Minibinder designs against a zinc/iron-chelating domain-containing protein

Target sequence: MVYLHRVTSMNTATKGQEPDSAPWYTDGLRFGCTASGRCCSNHGEHAYVYLMEAEVRALAEALGMDEGEFRRTHTREEEGWTLLEPQGTHCVFLGETGQCGVYEARPIQCRTWPFWRENLTSPEAFEALVGSICAGAGCGRLYSAEQVLHIADSTEAWYEGELDEFPASAQVGTAPEHFPPRVAPREE

Starting binder, 68 residues: MPIREALELLLARAEQAKSRKLSTYYFRRQFYLLFGFLESNPDEISEEEFEALLRRLEEEREEVRRRQ

Here is the predicted structure of the unmutated complex.
């Protein structure tokens, strides 16, 4: 494997598990938004929210904006992608209490965090990439291994253009009591 | 480094991507992952190791784009 050969000089101790057995998250994973704003932060030079056309339309509708006006005001085109323009190092829709101002119309990228395949390669990777950033990791709603995989697989299929619609079942924080206007995440 | 397998996964996705647009998406996920890891785990990687990783990611990006 070309990538593995090129990067195997890294002195990391962790190797991912092959998926031909039960995943390391067989008992599921807990996650809940603590309104920290970390997933909506650090946008800019190396991180952007990527928008497919359906997401642009959904955001414009949620904001009561014409789609052309939304694109001009809030997006940039780069290398074939529509990117949500950050405000400094933060998402323009990050509220003062760490809430997403467009929660019901969240782009797929935002609806599926933290259950992306790259975050799930090992328990060490999940801790390093999610746990160190989000205080909600290990807390909140339990997502079964089947649900975690469904979210991860749906996310990849979406960006590869394999889905006409993104399945509503493949979301983090879909229960009404977890909407951002509530200040308290799920009780521990 | 606990992110090595994650980087390998994203590179494989970039190499298998059906278009330059999609491979760009996976390379940007690799950059996000690497910089986010350093920000949260500054003692896990030396400056020299970080620069070497960054150079390799840029080289891999250019190689994949030449094939596309």
């Amino acid at each position: 494997m070309v990538y593995l050969h090129r990067v195997t000089s890294m002195n990391t101790a962790t190797k991912g598990q092959e998926p031909d057995s039960a995943p390391w998250y067989t008992d599921g994973l807990r996650f809940g938004c603590t309104a920290s704003g970390r997933c909506c932060s650090n946008h800019g030079e190396h991180a952007y929210v990527y928008l497919m056309e359906a997401e642009v339309r959904a955001l414009a509708e949620a904001l009561g904006m014409d789609e052309g006006e939304f694109r001009r005001t809030h997006t940039r085109e780069e290398e074939g992608w529509t990117l949500l323009e950050p405000q400094g190092t933060h998402c323009v829709f990050l509220g003062e209490t760490g809430q997403c101002g467009v929660y019901e119309a969240r782009p797929i990228q935002c609806r599926t965090w933290p259950f992306w395949r790259e975050n799930l390669t090992s328990p060490e990777a999940f801790e390093a990439l999610v746990g160190s950033i989000c205080a909600g990791a290990g807390c909140g709603r339990l997502y079964s291994a089947e649900q975690v995989l469904h979210i991860a697989d749906s996310t990849e299929a979406w960006y590869e253009g394999e889905l006409d619609e993104f399945p509503a079942s493949a979301q983090v924080g879909t229960a009404p009591e977890h909407f951002p206007p509530r200040v308290a995440p799920r009780e521990e | 480094m606990p992110i090595r397998e994650a980087l390998e996964l994203l590179l494989a996705r970039a190499e298998q991507a059906k278009s330059r647009k999609l491979s760009t998406y996976y390379f940007r996920r690799q950059f996000y992952l690497l910089f986010g890891f350093l920000e949260s785990n500054p003692d896990e990687i030396s400056e020299e190791e970080f620069e070497a990783l960054l150079r390799r990611l840029e080289e891999e990006r250019e190689e994949v784009r030449r094939r596309q």

The site on the target combined a helical surface, including Arg117, Glu118, Leu129, Glu156, Tyr159 and Glu160, with strands and loops bearing Tyr50, Glu78, Glu79 and Trp81. It was rich in acidic and aromatic side chains. The three-helix binder met it mainly through its first two helices, and each round applied one or two mutations to the current lead, initially the starting binder. All structures and effects on binding were computed, and none was measured.

Round 1 put valine in place of Leu11, which had no steady target contact, and leucine in place of Arg29, which lay against the target's Trp116 and formed a salt bridge with its Glu118. Computed binding went down sharply, and no reliable pose emerged. Loss of the charge pair was a plausible cause, although the valine could have contributed.

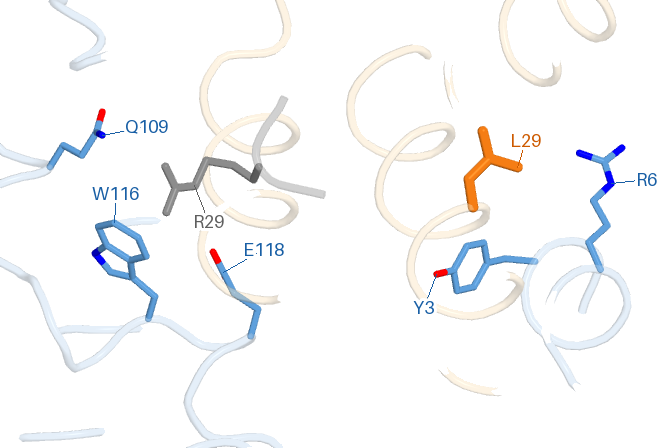
Leucine (orange) in place of Arg29 (gray), laid onto the earlier pose, with target residues in blue, including Trp116 and Glu118. Only one of the repeated predictions is pictured each time, with dashes for its possible hydrogen bonds; some don't hold up in repeat predictions, and the text doesn't count them.

Round 2 tried lysine in place of Leu10, which rested against the target's Glu118, and phenylalanine in place of Leu57, a third-helix residue with no regular target contact. The pair was predicted to impair binding severely, leaving the binder's placement uncertain. Lysine might have paired with the glutamate, but either mutation could also have disturbed the binder's own packing.

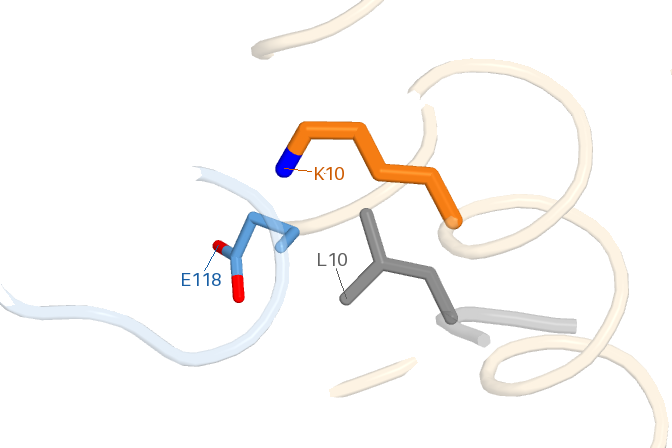
Lysine in place of Leu10, laid onto the earlier pose, near the target's Glu118.

In round 3, methionine went in place of Leu22 and alanine in place of Arg28, both in the second helix. The leucine had touched the target's Glu160, while the arginine lay against its Tyr50 and paired with its Glu78. Computed binding fell steeply, with no dependable pose. Alanine offered neither the arginine's reach nor its charge, a likely cost that could not be separated from the methionine's effect.

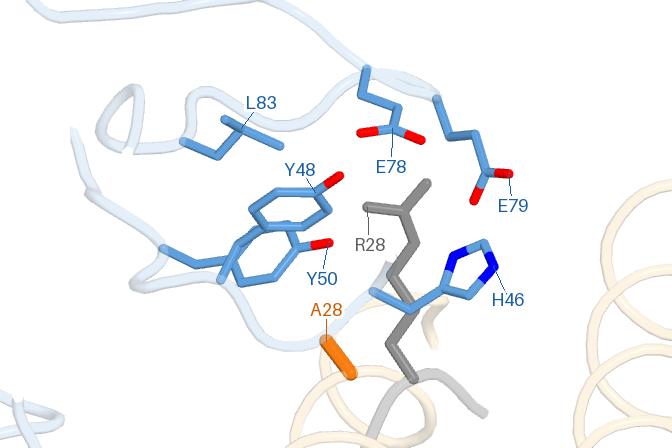
Alanine in place of Arg28, with the target's Tyr50, Glu78 and Glu79.

Round 4 introduced histidine in place of Arg4 and asparagine in place of Leu7, two first-helix residues without steady target contacts. Computed binding went far down, and the complex could not be modelled with confidence. Lost contacts did not explain this, though asparagine, a poor helix former, may have weakened the fold.

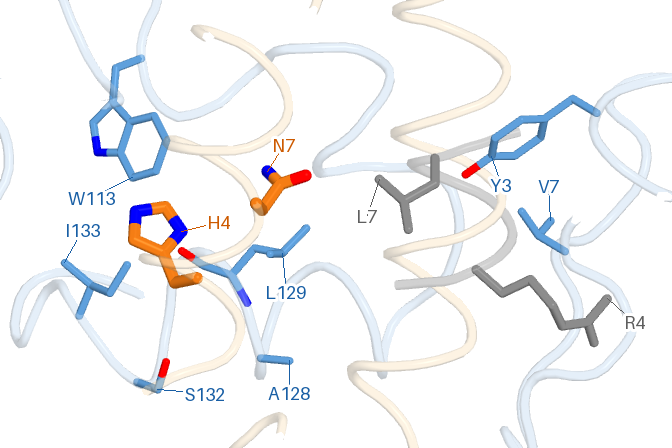
Histidine in place of Arg4 and asparagine in place of Leu7, laid onto the earlier pose, with the target's Tyr3, Leu129 and Ile133.

Round 5 combined aspartate in place of Leu7 with glutamate in place of Lys18, a loop residue that grazed the target's Glu162. These were predicted to impair binding greatly, and no trustworthy pose was found. Both made the binder more negative beside an acidic site, so repulsion was one possibility, and loss of the hydrophobic leucine was another.

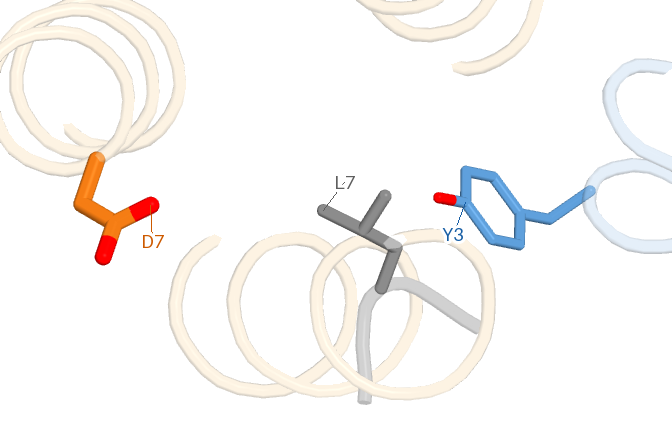
Aspartate in place of Leu7, laid onto the earlier pose, near the target's Tyr3.

Round 6 used threonine in place of Leu7 and phenylalanine in place of Arg28, the partner of the target's Tyr50 and Glu78. Computed binding dropped heavily, without a settled pose. An aromatic ring could not replace a salt bridge. The polar replacements for Leu7 also suggested that it supported the fold, but none had been tested alone.

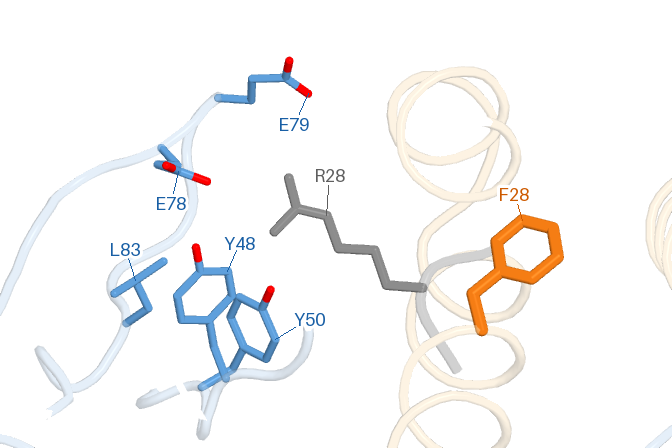
Phenylalanine in place of Arg28, with the target's Tyr50, Glu78 and Leu83.

Round 7 placed tryptophan in place of Tyr26, which hydrogen-bonded to the target's Glu160, and aspartate in place of Glu63, which had no lasting target contact. A large fall in computed binding followed, and the pose became unreliable. The likelier cause was the tryptophan, which was bulkier and lacked tyrosine's hydroxyl, although the round did not isolate it.

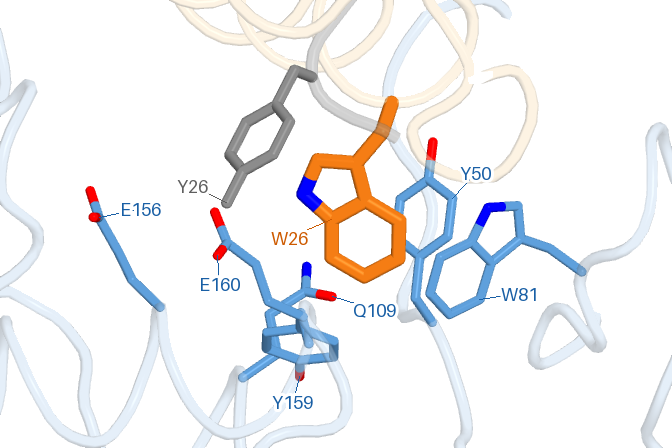
Tryptophan in place of Tyr26, laid onto the earlier pose, with the target's Glu156, Tyr159 and Glu160.

Round 8 made one mutation, asparagine in place of Lys21. The lysine lay along the target's Gly80 and Trp81, hydrogen-bonding to the backbone of Gly80 and, through its own backbone, to Trp81. This was predicted to impair binding badly, with no convincing pose. Asparagine was probably too short to cover the tryptophan, and it gave up a positive charge near an acidic loop.

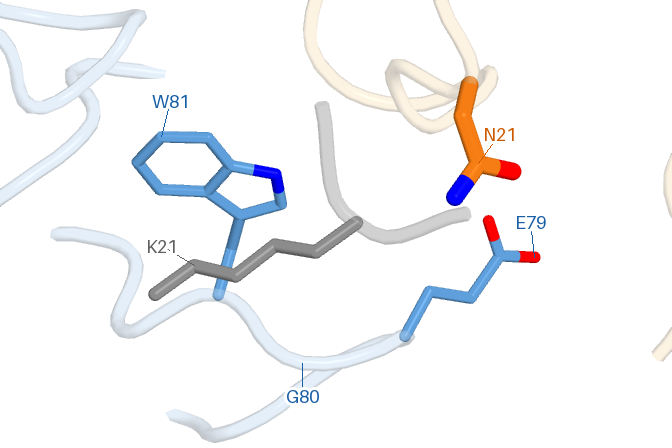
Asparagine in place of Lys21, laid onto the earlier pose, with the target's Glu79, Gly80 and Trp81.

Round 9 tested alanine in place of Tyr25, whose ring sat among the target's Tyr50, Trp81 and Tyr159. Computed binding went down by a wide margin, and the binder could not be placed reliably. A methyl group presumably left this aromatic cluster unfilled.

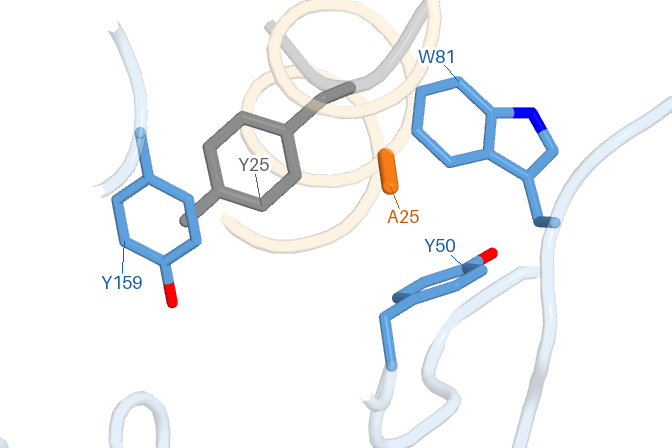
Alanine in place of Tyr25, with the target's Tyr50, Trp81 and Tyr159.

Round 10 tested tyrosine in place of Leu9, a first-helix residue that touched only the target's Arg117. Computed binding went up, and this variant became the current lead. The tyrosine kept that contact, reached the target's Glu118, Thr121 and Glu156, and hydrogen-bonded to Glu156. The pose shifted, giving the binder's Ala6 a backbone hydrogen bond to the target's Thr121 and separating the binder's Arg13 from the like-charged Arg117. A broad ring with a polar tip appeared to suit this polar patch better than leucine.

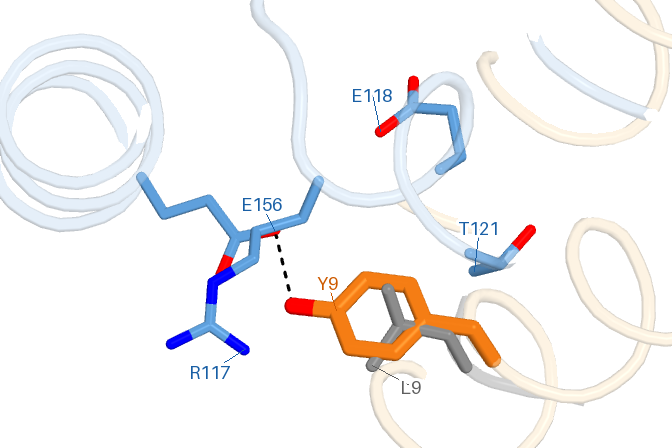
Tyrosine in place of Leu9, with the target's Arg117, Glu118, Thr121 and Glu156.

Round 11, built on the Tyr9 design, put proline in place of Tyr25, the occupant of the aromatic cluster, and phenylalanine in place of Asn41, a loop residue hydrogen-bonded to the backbone of the target's Ala128. Computed binding plunged, and no firm pose remained. Removing the ring had been costly in round 9, and here proline may also have distorted the helix while phenylalanine forfeited a hydrogen bond.

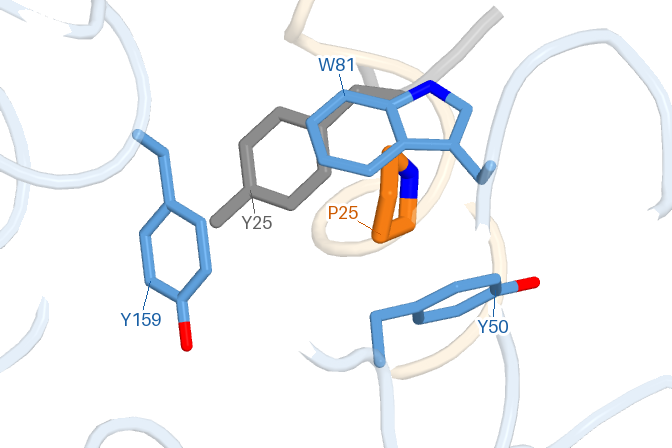
Proline in place of Tyr25, with the target's Tyr50, Trp81 and Tyr159.

Round 12 tried methionine in place of Tyr26, the hydrogen-bond partner of the target's Glu160. On its own, this mutation was predicted to impair binding severely, leaving the pose in doubt. Together with round 7, it suggested that hydrophobic bulk was no substitute for a well-positioned hydroxyl.

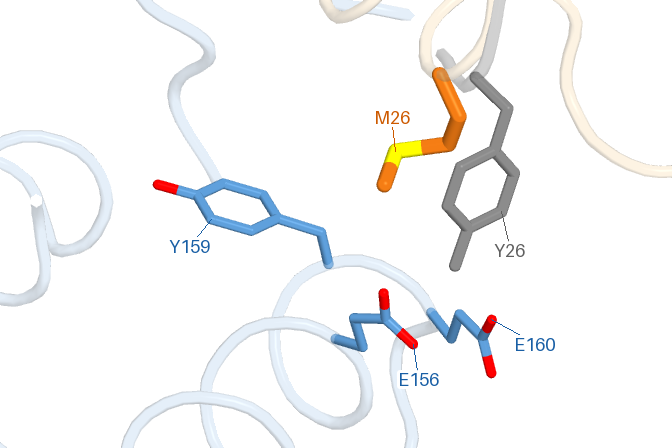
Methionine in place of Tyr26, laid onto the earlier pose, with the target's Glu156, Tyr159 and Glu160.

In round 13, tyrosine went in place of Arg29, which contacted the target's Trp116 and paired with its Glu118. Computed binding went down steeply, with no credible pose. This single mutation implicated the position directly. Like leucine in round 1, tyrosine lacked the positive charge that Glu118 seemed to require.

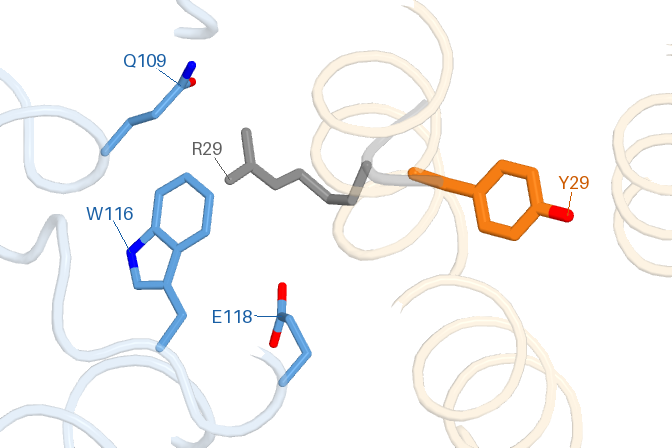
Tyrosine in place of Arg29, with the target's Gln109, Trp116 and Glu118.

Round 14 brought arginine in place of Leu22, next to the target's Glu160, and proline in place of Arg28, which lay against the target's Tyr50 and formed a salt bridge with its Glu78. The combination was predicted to impair binding greatly and gave no dependable pose. Proline removed the charge pair and probably strained the helix, so any benefit from an arginine near Glu160 could have been masked.

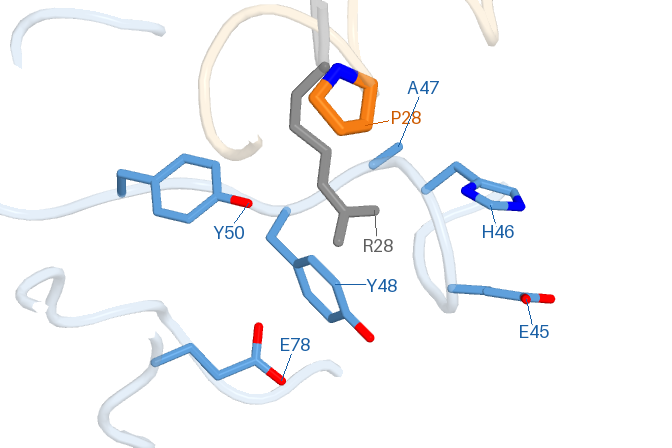
Proline in place of Arg28, with the target's Tyr48, Tyr50 and Glu78.

Round 15 changed two binder residues that contacted the target's Glu160, with threonine in place of Leu22 and arginine in place of Tyr26. Computed binding fell a long way, and the binder's position was unresolved. Offering the glutamate an opposite charge was not enough in this pairing, perhaps because the tyrosine's shape mattered or because threonine was a poor substitute for leucine.

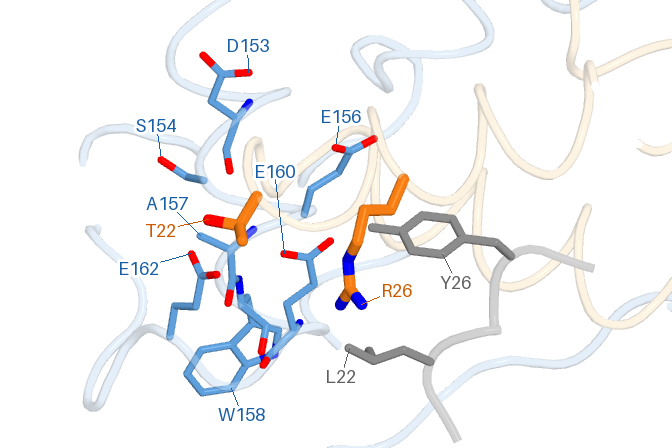
Arginine in place of Tyr26 and threonine in place of Leu22, laid onto the earlier pose, with the target's Glu156 and Glu160.

Round 16 put aspartate in place of Tyr32, which rested on the target's Ala47, and asparagine in place of Gly36, which had no steady target contact. The pair was predicted to improve binding and joined Tyr9 in the current lead. Asp32 touched and hydrogen-bonded to the target's Tyr50, while Asn36 only brushed its Asn42 and Ala47. As the pose shifted, the binder's Arg28 gained a salt bridge to the target's Glu79 and its Arg29 reached Tyr50, while its Lys21 stopped resting on Gly80. The smaller residue at position 32 may have let the helix settle differently, but neither mutation could be credited alone.

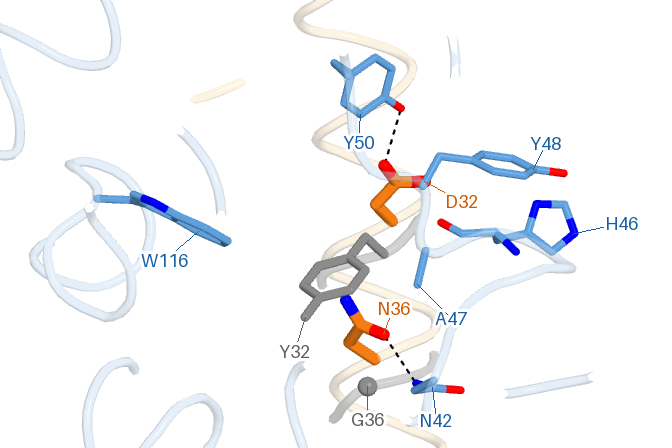
Aspartate in place of Tyr32 and asparagine in place of Gly36, with the target's Asn42, Ala47 and Tyr50.

Round 17 tried lysine in place of Thr24, which touched the target's Glu79. Computed binding went down, and the current lead was kept. The lysine lay against Glu79 without forming a salt bridge. The contacts did not explain the decline, though the binder's Arg28 and Arg61 already paired with that glutamate, perhaps leaving little use for another positive charge.

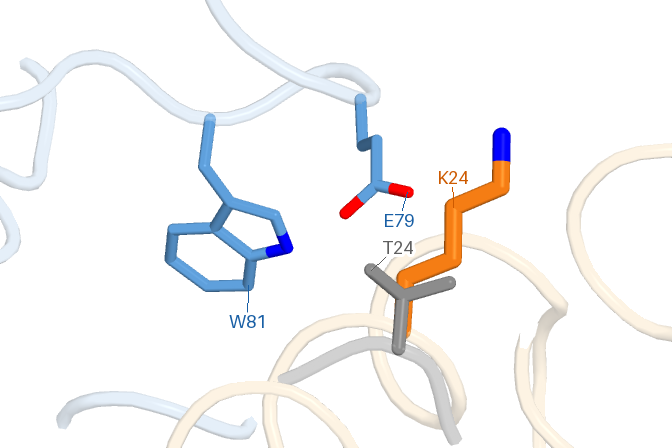
Lysine in place of Thr24, with the target's Glu79 and Trp81.

The best design was that of round 16, carrying Tyr9, Asp32 and Asn36. Its computed binding was far above that of the starting binder, and its interface was predicted with confidence.

Final binder sequence: MPIREALEYLLARAEQAKSRKLSTYYFRRQFDLLFNFLESNPDEISEEEFEALLRRLEEEREEVRRRQ

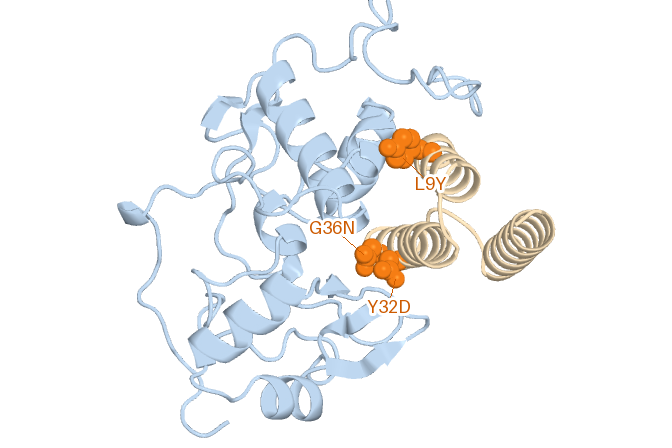
The final complex, with the target in pale blue, the binder in pale orange and the side chains that differ from the start as orange spheres.

The predictions favored a second helix with a large aromatic residue at position 25 among the target's Tyr50, Trp81 and Tyr159, a tyrosine hydroxyl at 26 for its Glu160, arginine at 29 for its Glu118, and the long lysine at 21 beside its Trp81. Single mutations supported each of these. Arginine at 28, paired with the target's Glu78 and Glu79, and leucine at 7, 10 and 22 also looked worth keeping, though they were changed only alongside other residues. The gains came from tyrosine at binder position 9, reaching the target's Glu156, and from aspartate at 32, bonded to its Tyr50, together with asparagine at 36.

The predictions argued against shrinking Tyr25, removing the charge of either central arginine, or placing proline in the second helix. They also gave no support to adding positive residues simply because a target glutamate was near, as lysine at binder position 24 illustrated. What they favored was a filled aromatic cluster surrounded by precisely placed salt bridges and hydrogen bonds.